The target is GDP-mannose pyrophosphatase from Alphaproteobacteria, possibly a single domain of it: MRDRVPDPGERPPVTDQTPDIVATATRVTYENRWMRVREDAIRRRDGSPGIYGVVEKDDFTLVVPIHDDGSVELVQQYRYPVGERLWEFPMGMWGPRGTDPLVVAAHELREETGLVATHLRHVGTMFEAPGTMNQGAHIVLATGLTRGEAALETEEQDLISRRIPRPEFDRMIRDGEIRDAITMAAWGLLLVKGLVKP

The site spans a helix, neighbouring strands and their loops. Facing it is the starting nanobody: DVQLVESGGGLVQPGGSLRLSCAASGFTISENVVGWFRQAPGKEREFIGAIYGKIGKTFYAVSEKGRFTISRDNSKNTLYLQMNSLRPEDTAVYYCAAFLSNPELDEMELYWGQGTLVTVSS

This is the structural model for those sequences.
């Protein structure tokens, strides 16, 4: 009896759809209007028990605004958990749950920077911190930017925006002036997709 | 086919009022971001304000505080711009615009009407 030898690069099909970890009990331990924290009793495939803490948050949208000359638009705001002001691409949540991320992007861009984009492109999704939370991000490229001074209904007095030339933006990343991880990850996604020049 | 057709432009005296209309076809105003821009001779196209279709919230360029009002009639699929206390510097071609998605490309683009001329002069 002879078994078939697989072709080079062939691997067994991944047909088992049983999750590697299943919840056996779930308990919400904290909740407010922005997040929910649960602790699950879990079982692994080998039957071993465990616990897993999960932070649940709604997805957000991050907008990468690129001016015609290659400059980017950044915002700076106070991030209370780290006690610092950080330079970031505009991001946020807006509207009812399920609102189209492109509509959210247009609103957040306008609210935070006053810019109106004539073109928005959804370029991908990513997770914020999937080892601890289920929050995802929609990454939206915004181009064809025009000035719209009164688009902002600012409820956050500390937020500012700035047009940053591309060489300065690259230097800010290199020198550690930009430390928001999802801002750098979004830029990395655009670079690898060929949507911005190296 | 997506169309935006502006109307209601014309000659008006300083201090006067004018209401512009934008009849939309090929999409539903109540489900999209729609708004108004203008372009004065020799100047760049300038944002005036918009209404967010699903939520119905409006917002305006700061320079237009209190003089201009955007509204819509969803049953007629029509967007309006009410302009009051008009000044000669409001002379421009006024454009209706809609931010419409192309789900095949995961994109949104502004679609423009042809514009309607507003002239404010004595």
């Amino acid at each position: 009896m002879r078994d078939r030898v697989p072709d080079p690069g062939e691997r067994p099909p991944v047909t088992d759809q049983t999750p590697d970890i299943v919840a056996t009990a779930t308990r919400v331990t904290y909740e407010n209007r922005w997040m929910r924290v649960r602790e699950d009793a879990i079982r692994r495939r080998d039957g071993s028990p465990g616990i897993y803490g999960v932070v649940e948050k709604d997805d957000f949208t991050l907008v990468v605004p690129i001016h015609d000359d290659g400059s980017v638009e950044l915002v700076q705001q106070y991030r209370y958990p780290v006690g610092e002001r950080l330079w970031e691409f505009p991001m946020g949540m807006w509207g009812p749950r399920g609102t189209d991320p492109l509509v959210v992007a247009a609103h957040e861009l306008r609210e935070e920077t006053g810019l109106v984009a004539t073109h928005l492109r959804h370029v991908g999704t990513m997770f914020e911190a999937p080892g601890t939370m289920n929050q995802g991000a929609h990454i939206v490229l915004a181009t064809g930017l025009t000035r719209g001074e009164a688009a902002l209904e600012t409820e956050e007095q500390d937020l500012i925006s700035r047009r940053i030339p591309r060489p300065e933006f690259d230097r800010m990343i290199r020198d550690g002036e930009i430390r928001d991880a999802i801002t750098m990850a979004a830029w990395g996604l655009l670079l690898v997709k060929g949507l911005v020049k190296p | 086919d997506v169309q935006l057709v502006e109307s209601g432009g014309g000659l008006v005296q300083p201090g006067g009022s004018l209401r512009l209309s934008c009849a939309a076809s090929g999409f539903t105003i109540s489900e999209n971001v729609v708004g108004w821009f203008r372009q004065a001779p020799g100047k760049e196209r300038e944002f005036i304000g918009a209404i967010y279709g699903k939520i119905g919230k409006t917002f305006y360029a700061v320079s237009e505080k209190g003089r201009f009002t955007i509204s819509r009639d969803n049953s007629k699929n029509t967007l309006y711009l009410q302009m009051n206390s008009l000044r000669p510097e409001d002379t421009a071609v006024y454009y209706c615009a809609a931010f419409l998605s192309n789900p095949e490309l995961d994109e949104m683009e502004l679609y423009w009407g042809q514009g309607t001329l507003v002239t404010v002069s004595s």

The binder's CDR3 pairs backbone to backbone with the target strand from T118 to H122. CDR2 meets target loop residues W94 and P96 and helix residues V103, H107 and R110, while the framework rests against R110, V116 and E149. Numbering is sequential along each chain and follows no antibody scheme. All structures and binding effects here come from computation, and none has been measured. Each variant is compared with the template, the best design up to that point.

Q: What does L110A in the binder's CDR3 do?

A: It is predicted to be harmless, and the template stays. Leucine packs against target T118 and shares a backbone hydrogen bond with it. Alanine could keep that bond, but the variant's pose is too uncertain to tell.

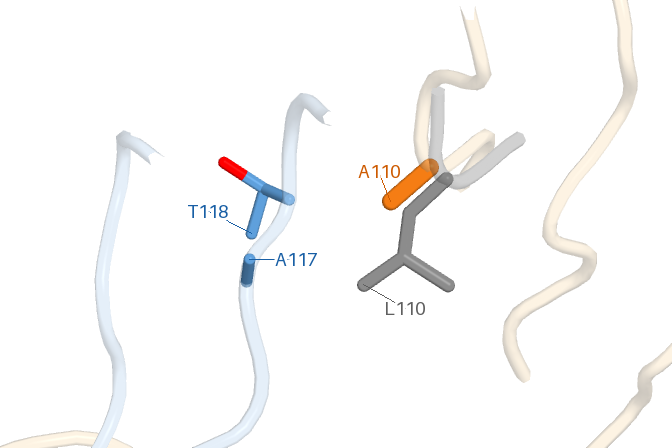
L110A beside target A117 and T118, with the old side chain gray, the new one orange and target residues blue. In every panel, a dashed line is a polar contact in that particular model; the description keeps to bonds found in a majority of the models.

Q: How does D106I, also in CDR3, fare?

A: It underperforms in silico. Aspartate lies against target H122, their backbones hydrogen bonded. A branched hydrophobic side chain may suit this end of the strand poorly, though no reliable pose confirms it.

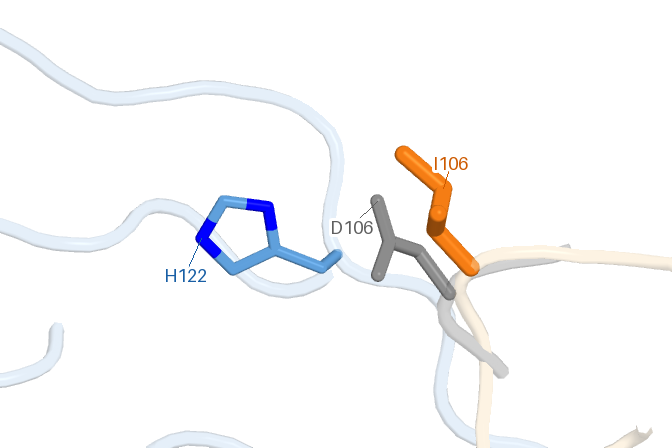
D106I beside target H122.

Q: What about D106T?

A: This edit is predicted to impair binding, so aspartate stays. Threonine is polar, which suggests that polarity alone cannot replace aspartate next to target H122. Both replacements remove a charge and branch near the backbone, but their contacts are unresolved.

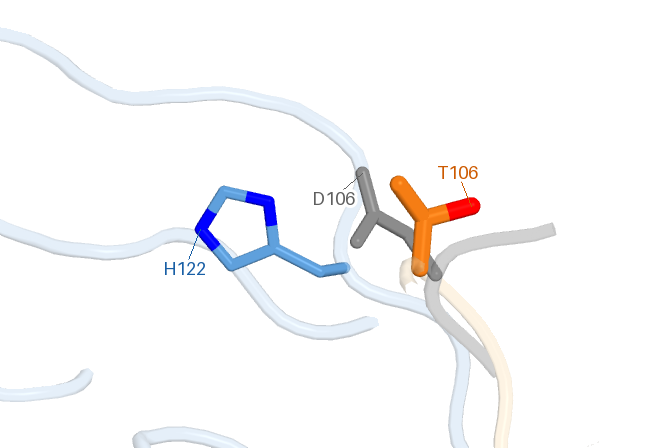
D106T beside target H122.

Q: What follows from M108Y in CDR3?

A: The variant is expected to be a weaker binder. Methionine touches target L102 and V103 while its backbone pairs with L120. A rigid ring may fit less easily between helix and strand, although the variant cannot be placed with confidence.

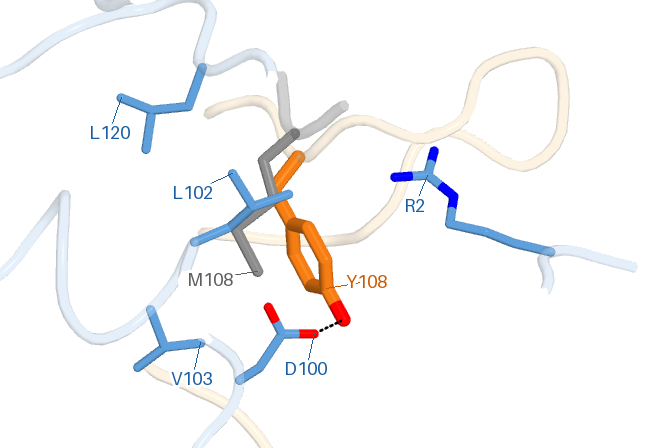
M108Y among target D100, L102, V103 and L120.

Q: How does L110H compare with the template?

A: It is predicted to bind worse. No dependable pose shows what becomes of leucine's contacts with target T118. Since alanine is tolerated, the cost plausibly comes from adding a polar ring more than from losing leucine.

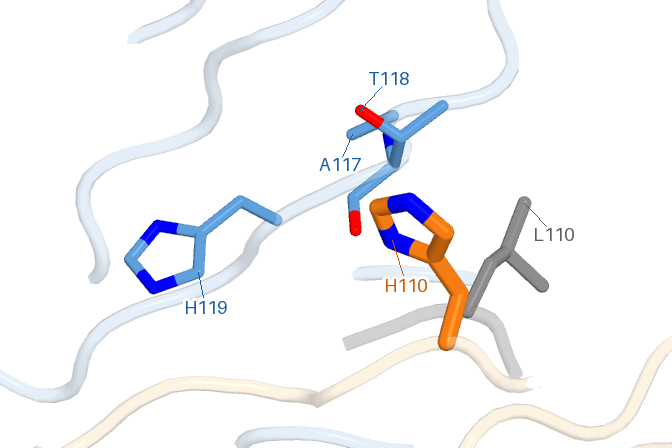
L110H laid onto the earlier design's pose, near target A117, T118 and H119.

Q: What does F59M in CDR2 do?

A: It is predicted to be helpful and enters the template. Phenylalanine leans on target R110, whereas methionine settles against H107, a helical turn away. The flexible chain may follow the helix surface better, even though binder F99 loses a contact with target A117.

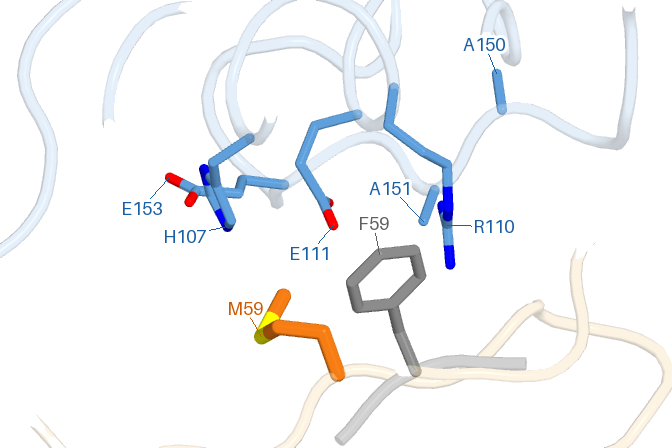
F59M with nearby target residues, including H107, R110 and E111.

Q: And E109T in CDR3?

A: This variant outperforms the template in silico and replaces it. Glutamate packs against target H119, while threonine only grazes T118 and H119, and binder D106 gains a hydrogen bond to target H122. Threonine favors extended backbones, so it may help by steadying the paired strand.

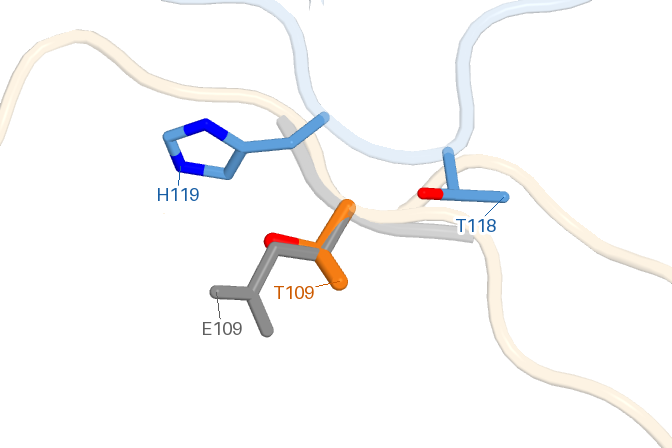
E109T beside target T118 and H119.

Q: What comes of F99Y in CDR3?

A: It is predicted to improve binding greatly and is carried forward. In the template, phenylalanine contacts target A106, A117 and L120. Tyrosine keeps the packing with A106 and L120 and hydrogen bonds to the backbone of A117, so its hydroxyl probably anchors a ring that already fits. Elsewhere, binder M108 gains packing with target L120, and binder F47 loses touch with target V116.

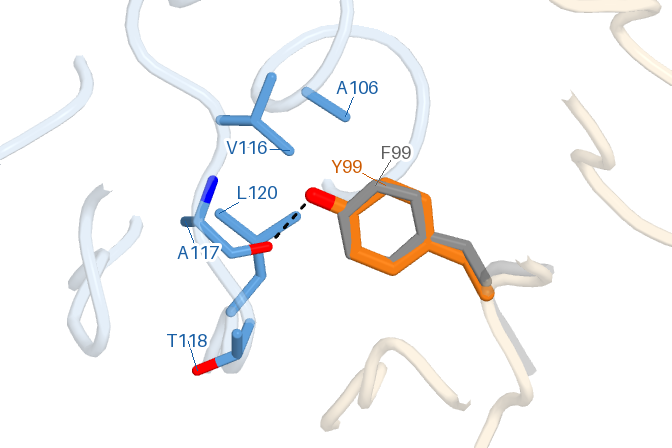
F99Y among target A106, V116, A117, T118 and L120.

Q: How does S101R in CDR3 fare?

A: Predicted binding is about the same, and serine stays. Serine only brushes target D100, whereas arginine forms a salt bridge with it. The cost of ordering a long side chain and drawing charges out of water may cancel that attraction.

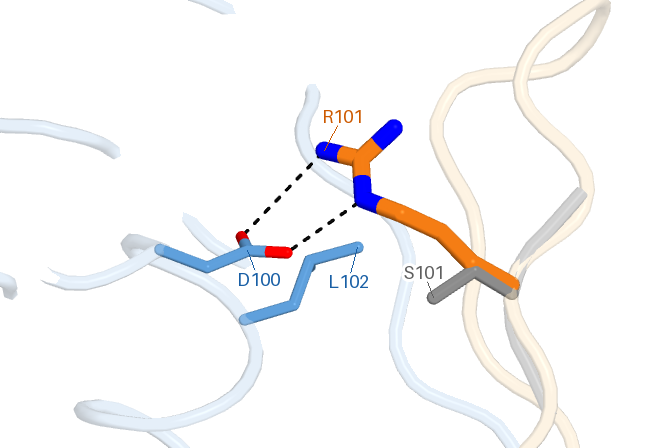
S101R near target D100 and L102.

Q: What does Y52Q in CDR2 do?

A: It is predicted to be harmful. Tyrosine spans target W94, V103 and H107, but glutamine reaches only W94, suggesting that the ring ties loop to helix. Binder I55 also loses target W94, and binder M108 its packing with target L120. A new backbone hydrogen bond between binder R45 and target E149 apparently fails to compensate.

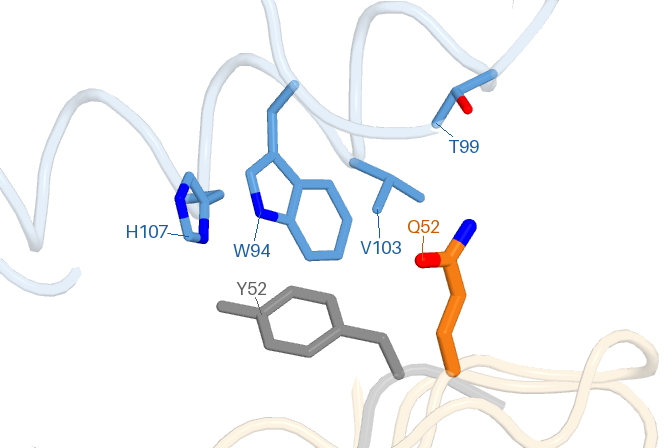
Y52Q among target W94, T99, V103 and H107.

Q: What about Y52N?

A: The variant underperforms in silico. Asparagine likewise keeps target W94 and gives up V103 and H107, although binder M59 picks up target R110. A small amide seems unable to cover the surface that the ring does.

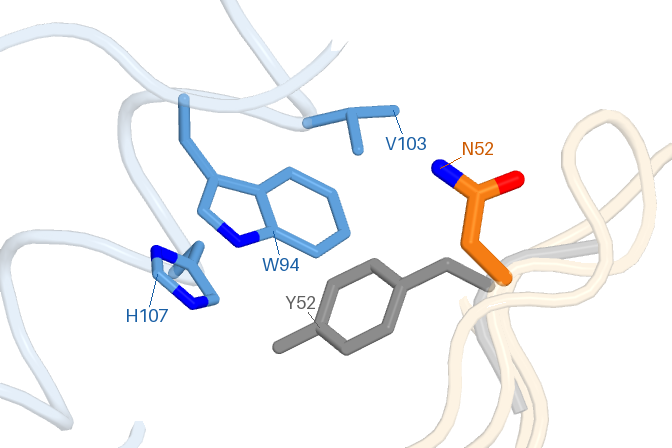
Y52N near target W94, V103 and H107.

Q: How does Y99R compare?

A: It is expected to be a far weaker binder. Like tyrosine, arginine packs against target A106 and L120 and bonds to the A117 backbone, so its own contacts do not explain the drop. Placing a charge among these nonpolar residues may be costly. Binder M108 also trades packing with target L120 for D100.

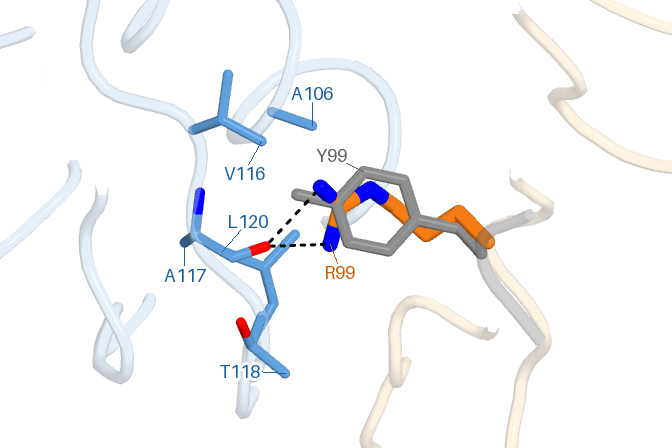
Y99R among target A106, V116, A117, T118 and L120.

Q: What follows from M59Y?

A: The edit is predicted to impair binding. Tyrosine leaves methionine's partner, target H107, to pack against and hydrogen bond with W94. Neither aromatic residue tried here packs against H107, which suggests that this contact is the more useful one.

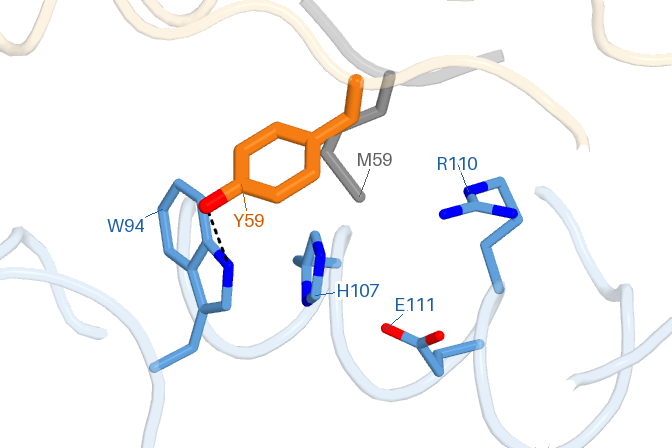
M59Y near target W94, H107, R110 and E111.

Q: And Y52T?

A: This variant is predicted to bind far worse. Threonine retains only target W94, presumably being too short to reach V103 and H107 as tyrosine does. The amides lose the same partners, so contacts alone do not account for the larger penalty.

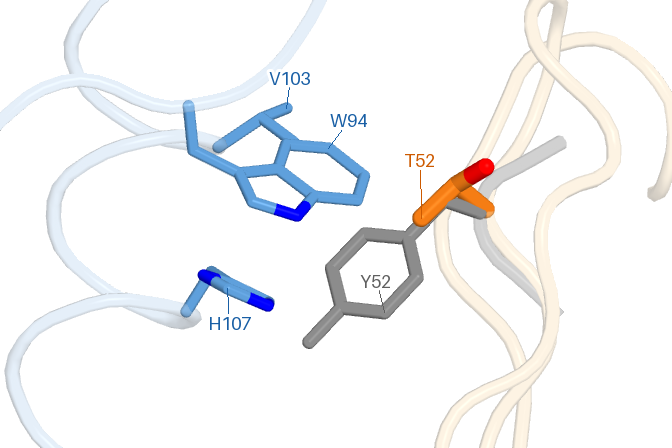
Y52T near target W94, V103 and H107.

Q: What does I55Y in CDR2 do?

A: It underperforms in silico. Isoleucine nestles against target W94 and P96, while tyrosine finds no lasting partner. The pose shifts, and binder Y52 and M59 both lose target H107. The larger ring may fit this loop poorly and unseat its neighbours.

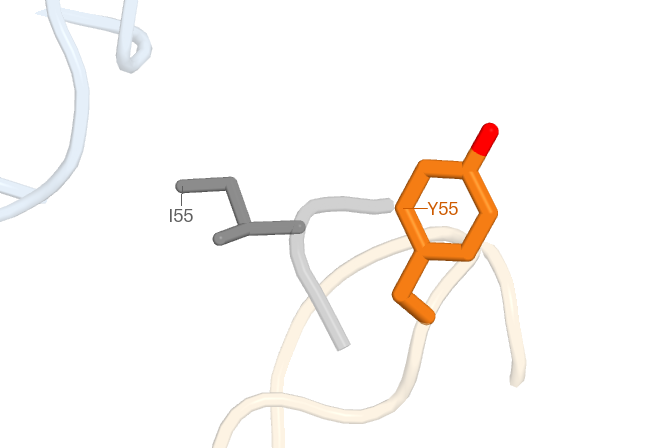
I55Y with the old binder laid onto the new pose and no target residue near enough to draw.

Q: How does S101T fare?

A: It is predicted to be harmless but brings no gain, so the template is unchanged. Threonine skims target L102 as well as serine's neighbour D100. Such glancing contacts probably contribute little.

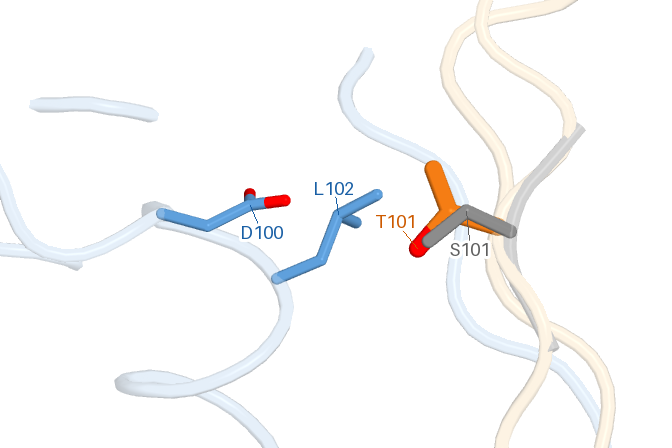
S101T near target D100 and L102.

Q: What comes of K57F in CDR2?

A: A weaker binder is expected. Lysine and phenylalanine both lie against target W94, but in the variant binder Y52 loses target H107. The rigid ring may disturb nearby packing that lysine's flexible chain accommodates.

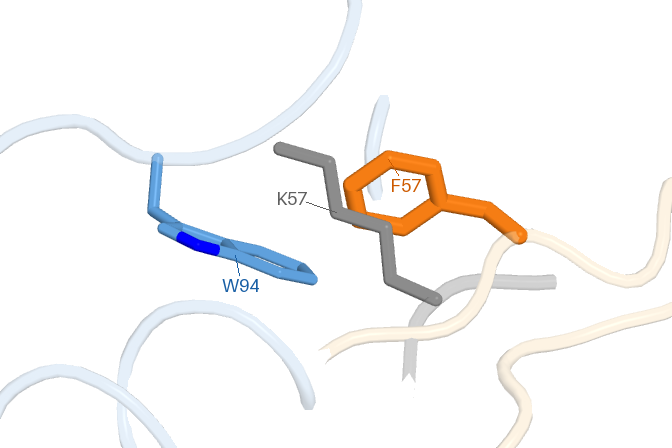
K57F beside target W94.

Q: What about L110V in CDR3?

A: It is predicted to be very harmful. Valine keeps both leucine's backbone hydrogen bond and its packing with target T118, so the contacts leave the result unexplained. Alanine's tolerance on an earlier template hints that shape, perhaps branching near the backbone, matters more than lost bulk.

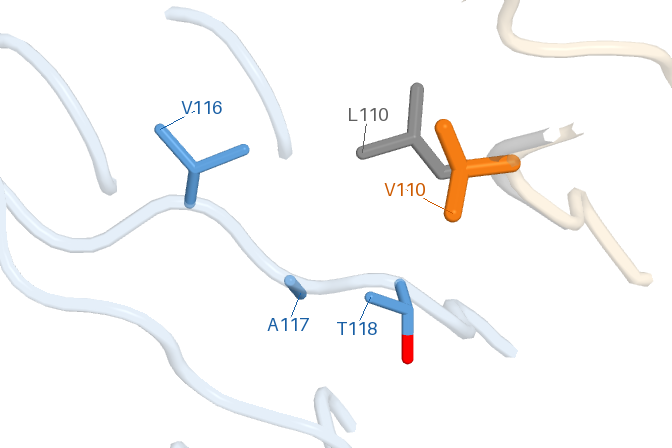
L110V near target V116, A117 and T118.

The best design overall carries F59M/F99Y/E109T, has a confidently modelled interface and is predicted to bind far better than the start: DVQLVESGGGLVQPGGSLRLSCAASGFTISENVVGWFRQAPGKEREFIGAIYGKIGKTMYAVSEKGRFTISRDNSKNTLYLQMNSLRPEDTAVYYCAAYLSNPELDEMTLYWGQGTLVTVSS

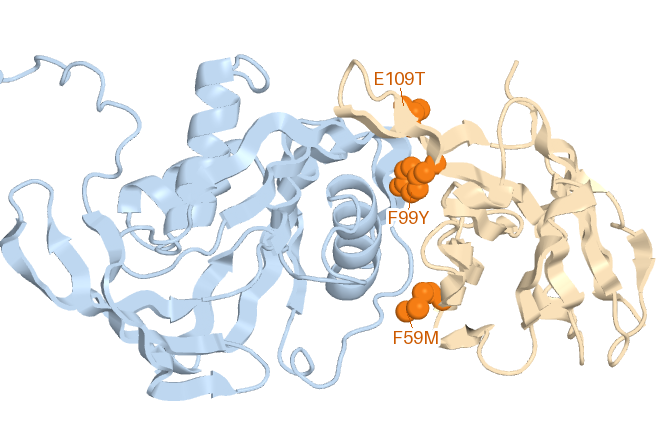
The whole final complex, with the target pale blue, the binder pale orange and side chains that differ from the start as orange spheres.

Against this target, the predictions favor a CDR3 whose D106, M108 and L110 pair through their backbones with target H122, L120 and T118. Along that binder stretch they prefer aspartate at 106, flexible methionine at 108, threonine at 109 and leucine at 110, where alanine is tolerated in the starting design. The largest predicted gain comes from tyrosine at binder position 99, which combines nonpolar packing with a hydrogen bond to the target backbone.

In CDR2, they favor tyrosine at 52 to span target W94, V103 and H107, isoleucine at 55 and lysine at 57 against target W94, and methionine at 59 against target H107. Binder position 101 appears indifferent to the edits tried, even one that adds a salt bridge. On the binder, the predictions argue against arginine at 99, smaller polar residues at 52, isoleucine or threonine at 106, valine or histidine at 110, and the aromatic rings tried at 55, 57, 59 and 108.